Designing an antibody against a YpoC-like protein

The antibody Fv covers a mostly helical surface of a YpoC-like domain-containing protein from Bacillaceae, where acidic and polar side chains surround hydrophobic ones. All structures and outcomes here are computed, and none is measured in an assay.

Target: MSKPNSVEYQRYFAEWIQLKGHLVLSFKVKNDARNELMEQGINLLTVIIDNATGITPINFSDRITFIKQNKNNYTAFRQLDELFKEMKKKIAVMLILKK

Starting antibody: VH: QVQLVQSGAEVKKPGSSVKVSCKASGGSSSYYAYSWVRQAPGQGLEWMGWIVPGLGTTNYAQKFQGRVIITADESSNTAYMELNSLKSEDTAVYYCAKSKPGDIVFPSGGGLVVLEIWGQGTMVTVSS VL: DIVLTQTPLSLPVSLGDQASISCRSSQSVRRVLGDDQLHWYLQKPGQSPKLLIYKASNRASGVPDRFSGSGSGTDFTLKISRVEAEDLGVYFCSQSNVSSPLTFGAGTKLELK

The two are predicted to dock like this:
Amino acid sequence: MSKPNSVEYQRYFAEWIQLKGHLVLSFKVKNDARNELMEQGINLLTVIIDNATGITPINFSDRITFIKQNKNNYTAFRQLDELFKEMKKKIAVMLILKK
Amino acid sequence: QVQLVQSGAEVKKPGSSVKVSCKASGGSSSYYAYSWVRQAPGQGLEWMGWIVPGLGTTNYAQKFQGRVIITADESSNTAYMELNSLKSEDTAVYYCAKSKPGDIVFPSGGGLVVLEIWGQGTMVTVSS
Amino acid sequence: DIVLTQTPLSLPVSLGDQASISCRSSQSVRRVLGDDQLHWYLQKPGQSPKLLIYKASNRASGVPDRFSGSGSGTDFTLKISRVEAEDLGVYFCSQSNVSSPLTFGAGTKLELK
């Protein structure tokens, strides 16, 4: 299985930015799409982690468990976004070290 | 339960195009992935591409890149597959299928997709 | 692309038999977080495919418990504990993965002897 290069990671995080825009609106109006969009966000994060060998967020197991159990909760959405920010930082460091 | 109803059978000449529709009912979502899969007579299943209408995300199998266009109309809960420059080898039943909630597709050509509900299929016959 | 090899391609049975169908992938379909991205579909004669098993071992809604899926990584098995007439048809395995297009096995035809 080939590892994503810098361009592919940029596309994954761009997909999160797009999805986050839909989530922000969904939580603002509290519509039924929250649960489904959160599930998509969780799956996108797990893809990023799967492809970033040896890089995981701090305390990932506990954090992701809370998020999965609270998909309609704005706090869970904020915590999901923090996981993406953490992964983006760690991947950026990884890509610099590969140079 | 979501149901997918496809447009009717079509007979086409080589070099022409076909556009098959797939209407979702019964609790559809703009955030489901909708896939197109075809089956030539007596043959197996061949994935053609997918779309997530609410996100505008599409991806096509390499074999069909440049010939297939997958679109959606969110207001009517309808996905479409258009196949251009038809050849006799394109004679097949064309299925649409929707993903499980939360499934995702990527511009890179992959996805995490389970084809949960399938349409009834649309026979497209390409003959000279 | 990930190639899925199904065996056997044809499986003649008598009603009441146990049946076993294999799917082997050319690359692992296991994600680091534990999900195997291998799914099974049944296409009965004259019908569209229907989801049977997803993520190796989870039965879809309405699927009888005589169907079970097992395996991990590259080697997967679908078992039917007691074949009934309604189980006849073609079984396809399928995989979805972030680095490969969606692909299907060639199918296994379950048919009466």

Antibody residues are marked HC (heavy chain) or LC (light chain), and unmarked residues are the target's. Numbering is sequential along each chain. Each design is built on and compared with the reference, the best so far.

Problem: In CDR-H3, the HC Gly102 backbone hydrogen-bonds to Asn43, while HC Asp103 grazes Gln40 and Asn43. What does HC Gly102Glu/Asp103Gln do?

Solution: It is predicted to weaken binding greatly, and no reliable pose emerges. Glutamate may be too bulky here, or repelled by nearby Glu39.

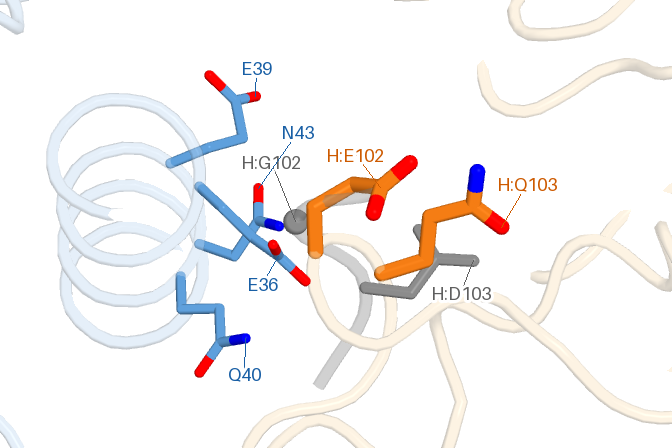
HC Gly102Glu/Asp103Gln near Glu39, Gln40 and Asn43, with old side chains gray, new ones orange and target residues blue. Here and below, any dashes link polar atoms that lie close in one sampled model; the discussion ignores those that don't recur across predictions.

Problem: HC Leu55 in CDR-H2 touches Leu19 and His22, and its backbone bonds to Gln18. How does HC Leu55Lys/Gly102Ala fare?

Solution: The predicted effect is negative. Lysine forms a salt bridge with Glu15 and alanine meets Glu39, but CDR-H1 loses hydrogen bonds to Glu36 and Gln40, suggesting that the loops shift.

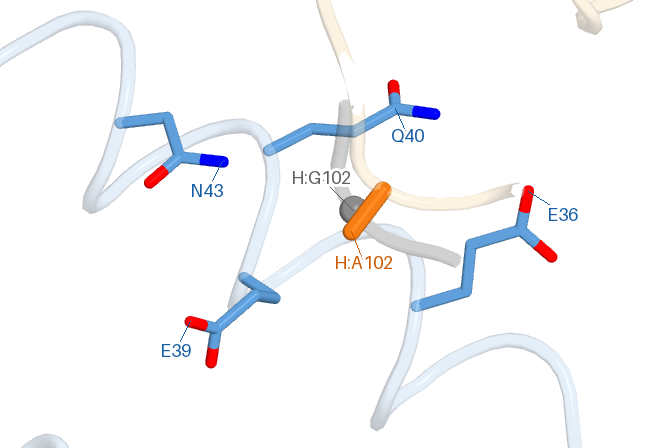
HC Gly102Ala near Glu39, Gln40 and Asn43.

Problem: In CDR-L1, the LC Val32 backbone bonds to Asp50, and LC Leu33 rests against Thr46 and Phe60. What follows from LC Val32His/Leu33Pro?

Solution: Predicted binding weakens. The antibody sits differently, with histidine on Val47 and proline just brushing Met1. The original loop probably helps set the orientation.

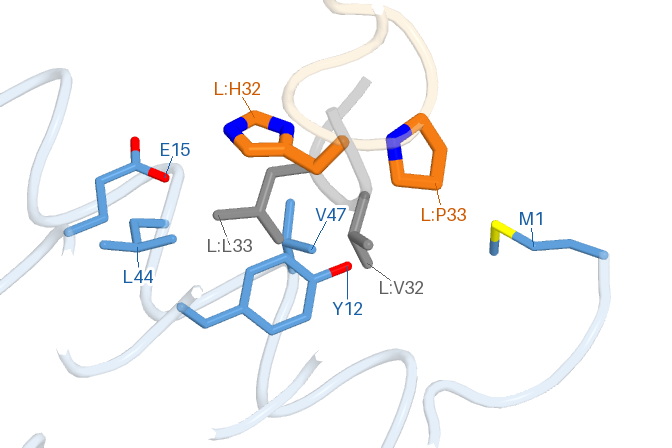
LC Val32His/Leu33Pro near Met1 and Val47, with the reference overlaid on the new pose.

Problem: HC Ile104 lies against Gln40, Asn43 and Leu44. What about HC Gly102Ala/Ile104Val?

Solution: The predicted effect is strongly negative, with no dependable pose. Alanine may crowd the loop while valine underfills the hydrophobic contact.

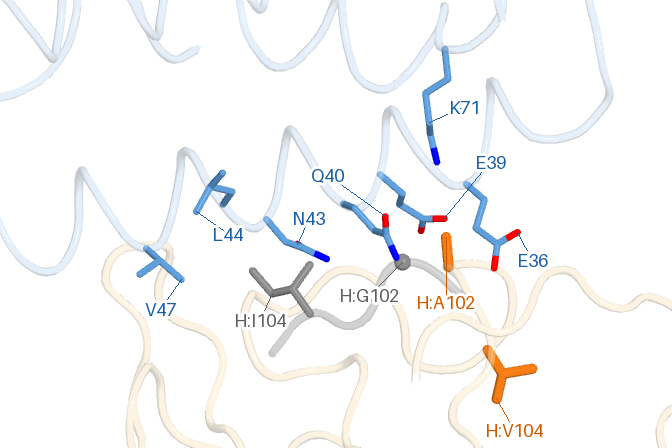
HC Gly102Ala/Ile104Val overlaid on the reference pose near Gln40, Asn43 and Leu44.

Problem: What happens when HC Leu55Tyr alone replaces the leucine touching Leu19 and His22?

Solution: Modelled binding weakens sharply. No trustworthy pose remains, so contacts cannot explain why.

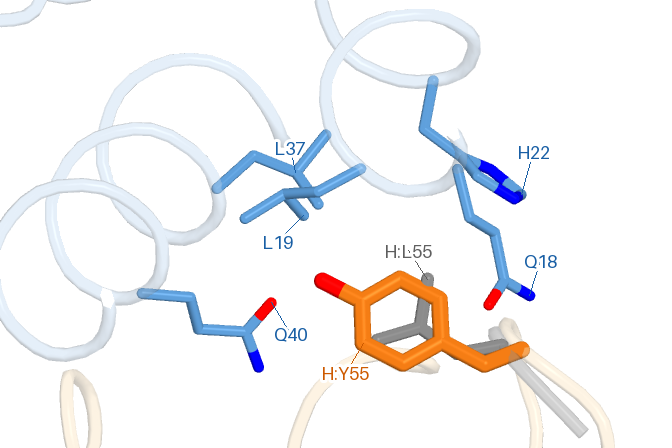
HC Leu55Tyr overlaid on the reference pose near Leu19 and His22.

Problem: HC Tyr32 in CDR-H1 leans on Glu36, while HC Pro101 in CDR-H3 scarcely reaches Glu36 and Glu39. How does HC Tyr32Gln/Pro101Lys fare?

Solution: It is predicted to strengthen binding and becomes the reference. Lysine takes over the packing against Glu36. Its positive charge plausibly suits this acidic patch, though neither replacement is tested alone.

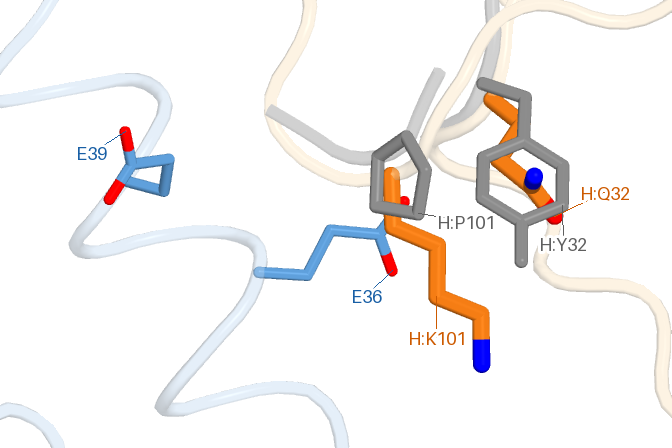
HC Tyr32Gln/Pro101Lys near Glu36 and Glu39.

Problem: HC Phe106 contacts Tyr12, Glu15, Leu44 and Val47, sharing Leu44 with HC Ile104. What does HC Ile104Glu/Phe106Tyr do?

Solution: Predicted binding is much weaker, and the pose is uncertain. Burying a charge against Leu44 is a likely cost, and tyrosine's hydroxyl may add another.

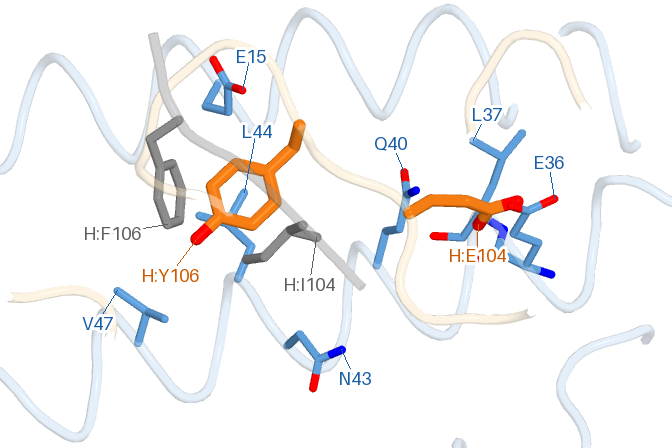
HC Ile104Glu/Phe106Tyr overlaid on the reference pose near Asn43, Leu44 and Val47.

Problem: HC Gly102Ala alone adds a methyl group where the backbone bonds to Asn43. What is the effect?

Solution: The prediction is strongly negative, with no reliable pose. This position apparently needs glycine's small size or backbone freedom.

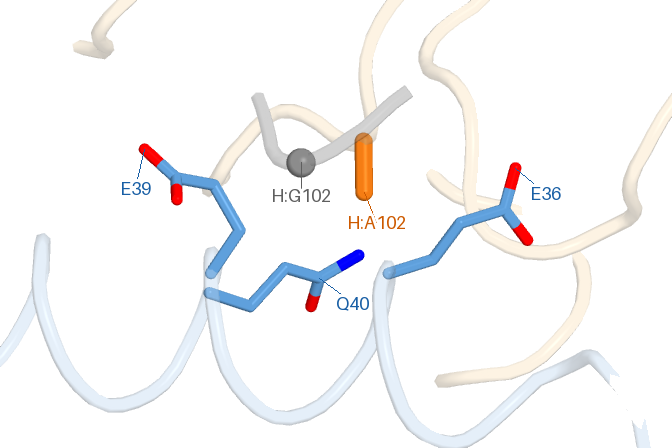
HC Gly102Ala near Glu36, Glu39 and Gln40.

Problem: LC Val98 in CDR-L3 touches Val47. What about LC Val98Pro?

Solution: The predicted effect is positive, and this design becomes the reference. Proline also touches Val47, so contacts do not explain the gain. Its ring may steady the loop.

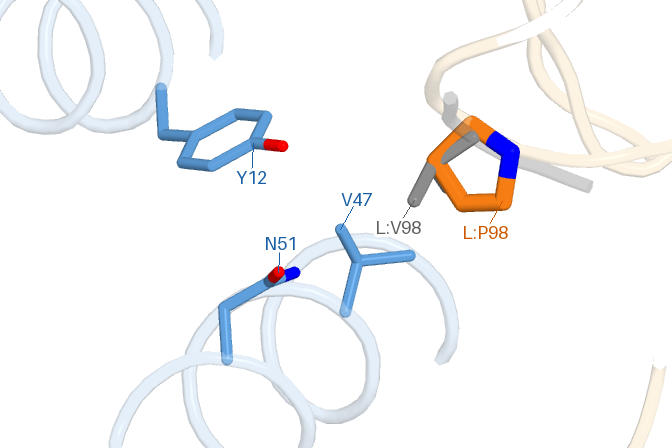
LC Val98Pro near Tyr12, Val47 and Asn51.

Problem: The HC Gln32 backbone now bonds to Glu36, while HC Leu55 contacts Gln18 and His22. What follows from HC Gln32Ser/Leu55Tyr?

Solution: Predicted binding is about unchanged, so the reference stays. Serine adds a hydrogen bond to Glu36, and tyrosine meets His22 and bonds to Gln40. HC Tyr31 loses contact with Glu36, perhaps offsetting these gains.

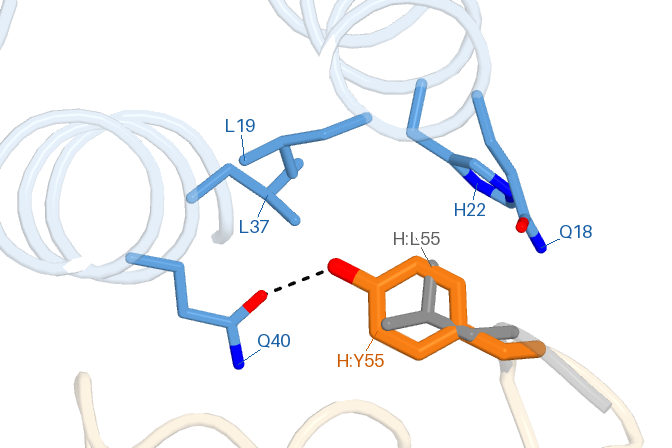
HC Leu55Tyr near His22 and Gln40.

Problem: HC Gly102Lys/Phe106Met replaces the glycine at Asn43 and the ring by Leu44 and Val47. How does it fare?

Solution: It is predicted to weaken binding greatly. Lysine reaches Glu39 and methionine keeps most of the ring's contacts, but HC Asp103 loses its backbone bond to Gln40, and LC Arg31 its salt bridge to Asp50. Losing glycine may distort the fit.

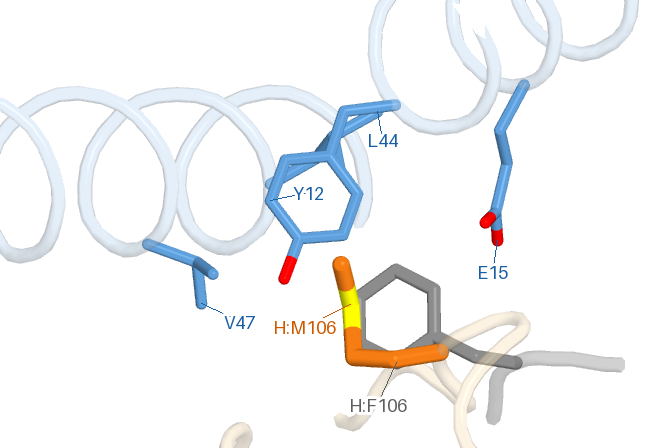
HC Phe106Met near Tyr12, Leu44 and Val47.

Problem: HC Tyr31 hydrogen-bonds to His22 and lies against Ala33, Glu36 and Leu37, while HC Ile104 reaches Gln40 and Leu44. What does HC Tyr31Leu/Ile104Ser do?

Solution: The predicted effect is negative. Leucine loses His22, and serine bonds to Asn43 but gives up Gln40 and Leu44. The smaller side chains probably cover too little surface.

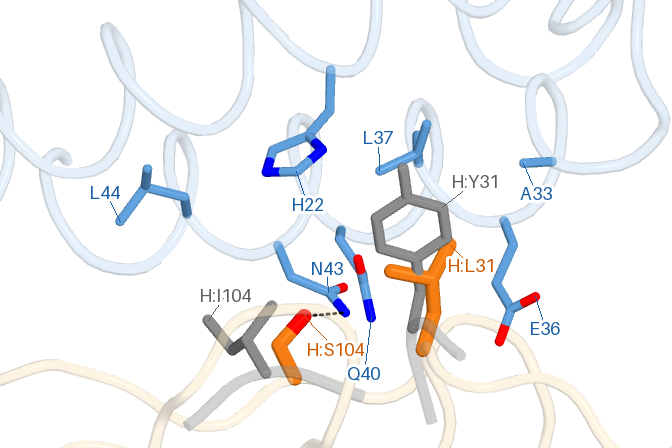
HC Tyr31Leu/Ile104Ser near His22, Asn43 and Leu44.

Problem: HC Tyr31 and HC Asp103 both make backbone bonds to Gln40. What about HC Tyr31Lys/Asp103Trp?

Solution: Predicted binding falls steeply, leaving no credible pose. Lost aromatic packing and tryptophan's bulk could both contribute.

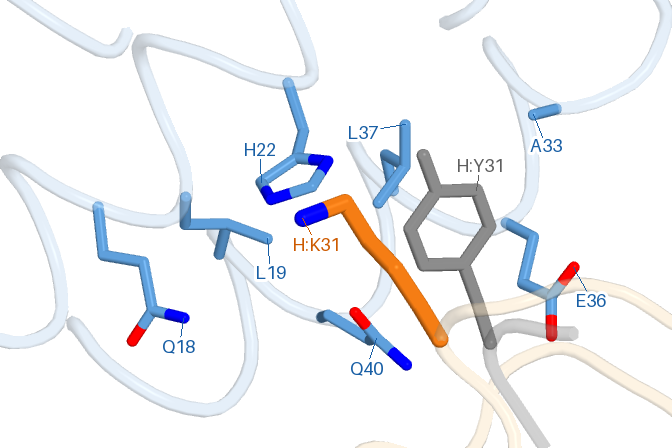
HC Tyr31Lys overlaid on the reference pose near His22, Glu36 and Leu37.

Problem: HC Leu112 in CDR-H3 rests on Asn43 and Val47, and HC Gln32 bonds to Glu36. What follows from HC Gln32His/Leu112Ile?

Solution: The pair is predicted to weaken binding. Isoleucine keeps both partners, histidine adds a bond to Glu36, and HC Lys101 gains Asn35, so contacts leave the loss unexplained.

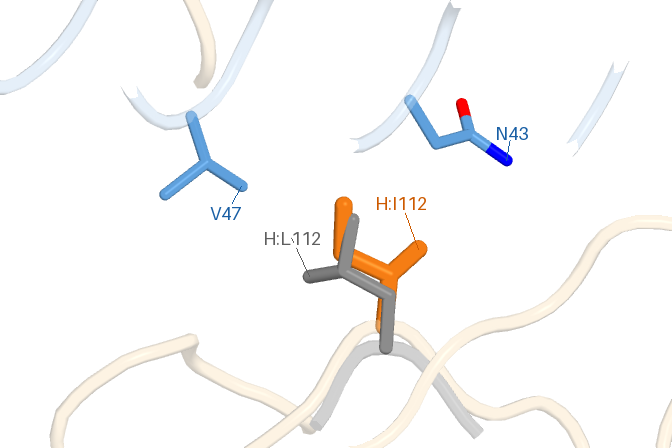
HC Leu112Ile near Asn43 and Val47.

Problem: LC Leu33 sits against Thr46, Ile49 and Phe60, while HC Gln32 meets Glu36. How does HC Gln32Gly/LC Leu33Thr fare?

Solution: The predicted effect is strongly negative. The pose changes, with threonine on Val47 and glycine making no lasting contact. A hydrophobic anchor may have been lost.

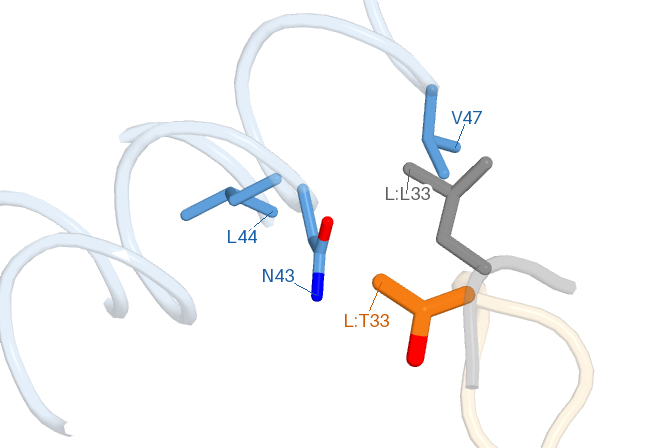
LC Leu33Thr near Asn43, Leu44 and Val47, with the reference overlaid on the new pose.

Problem: HC Leu55 contacts Gln18 and His22, and HC Phe106 spans Tyr12, Glu15, Leu44 and Val47. What does HC Leu55Tyr/Phe106Leu do?

Solution: It is predicted to strengthen binding and becomes the reference. Tyrosine lies against His22 and bonds to Gln40, leucine keeps only Val47, and CDR-L1 gains packing on Thr46 and Val47. The smaller residue may let the antibody settle differently. Given its earlier outcomes, the tyrosine's value seems to depend on the surrounding sequence.

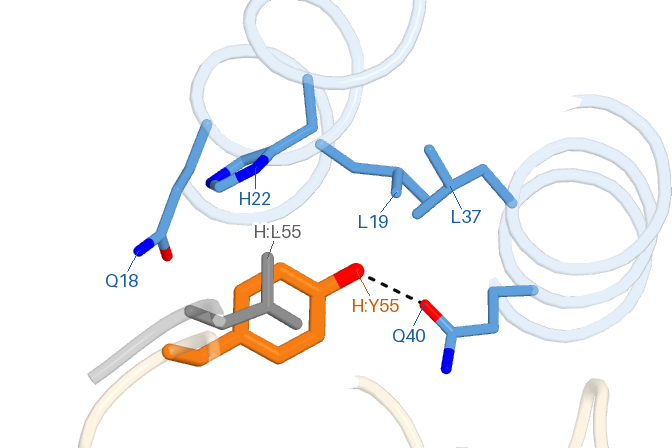
HC Leu55Tyr near Gln18, His22 and Gln40.

The best design carries HC Tyr32Gln/Leu55Tyr/Pro101Lys/Phe106Leu and LC Val98Pro. Its interface is confidently modelled, and its predicted binding is far stronger than the starting antibody's.

Final antibody: VH: QVQLVQSGAEVKKPGSSVKVSCKASGGSSSYQAYSWVRQAPGQGLEWMGWIVPGYGTTNYAQKFQGRVIITADESSNTAYMELNSLKSEDTAVYYCAKSKKGDIVLPSGGGLVVLEIWGQGTMVTVSS VL: DIVLTQTPLSLPVSLGDQASISCRSSQSVRRVLGDDQLHWYLQKPGQSPKLLIYKASNRASGVPDRFSGSGSGTDFTLKISRVEAEDLGVYFCSQSNPSSPLTFGAGTKLELK

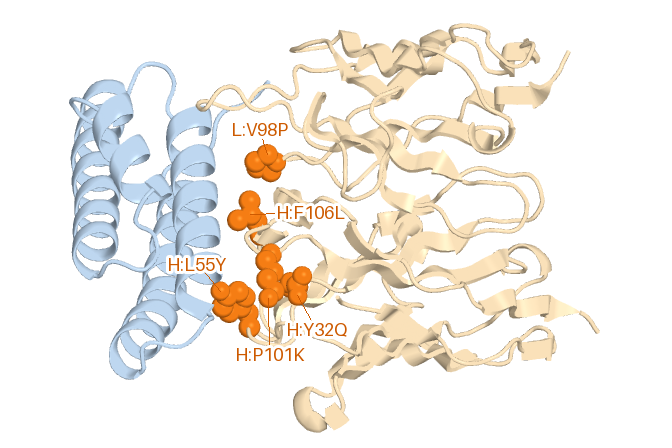
The final complex, with the target pale blue, the antibody pale orange and changed side chains as orange spheres.

The predictions favor a core of HC Gly102 against Asn43 and hydrophobic HC Ile104 against Leu44. Flanking it are aromatic HC Tyr31 at His22, hydrophobic LC Leu33 at Phe60, and positive LC Arg31 at Asp50, although that arginine is never varied. They also favor HC Lys101 with HC Gln32 near acidic Glu36, HC Tyr55 paired with HC Leu106, and nonpolar LC Pro98 and HC Leu112 at Val47. They disfavor adding a side chain at HC 102 and, judging from paired replacements, polar or smaller residues at HC 104, losing the ring at HC 31, and shortening LC Leu33.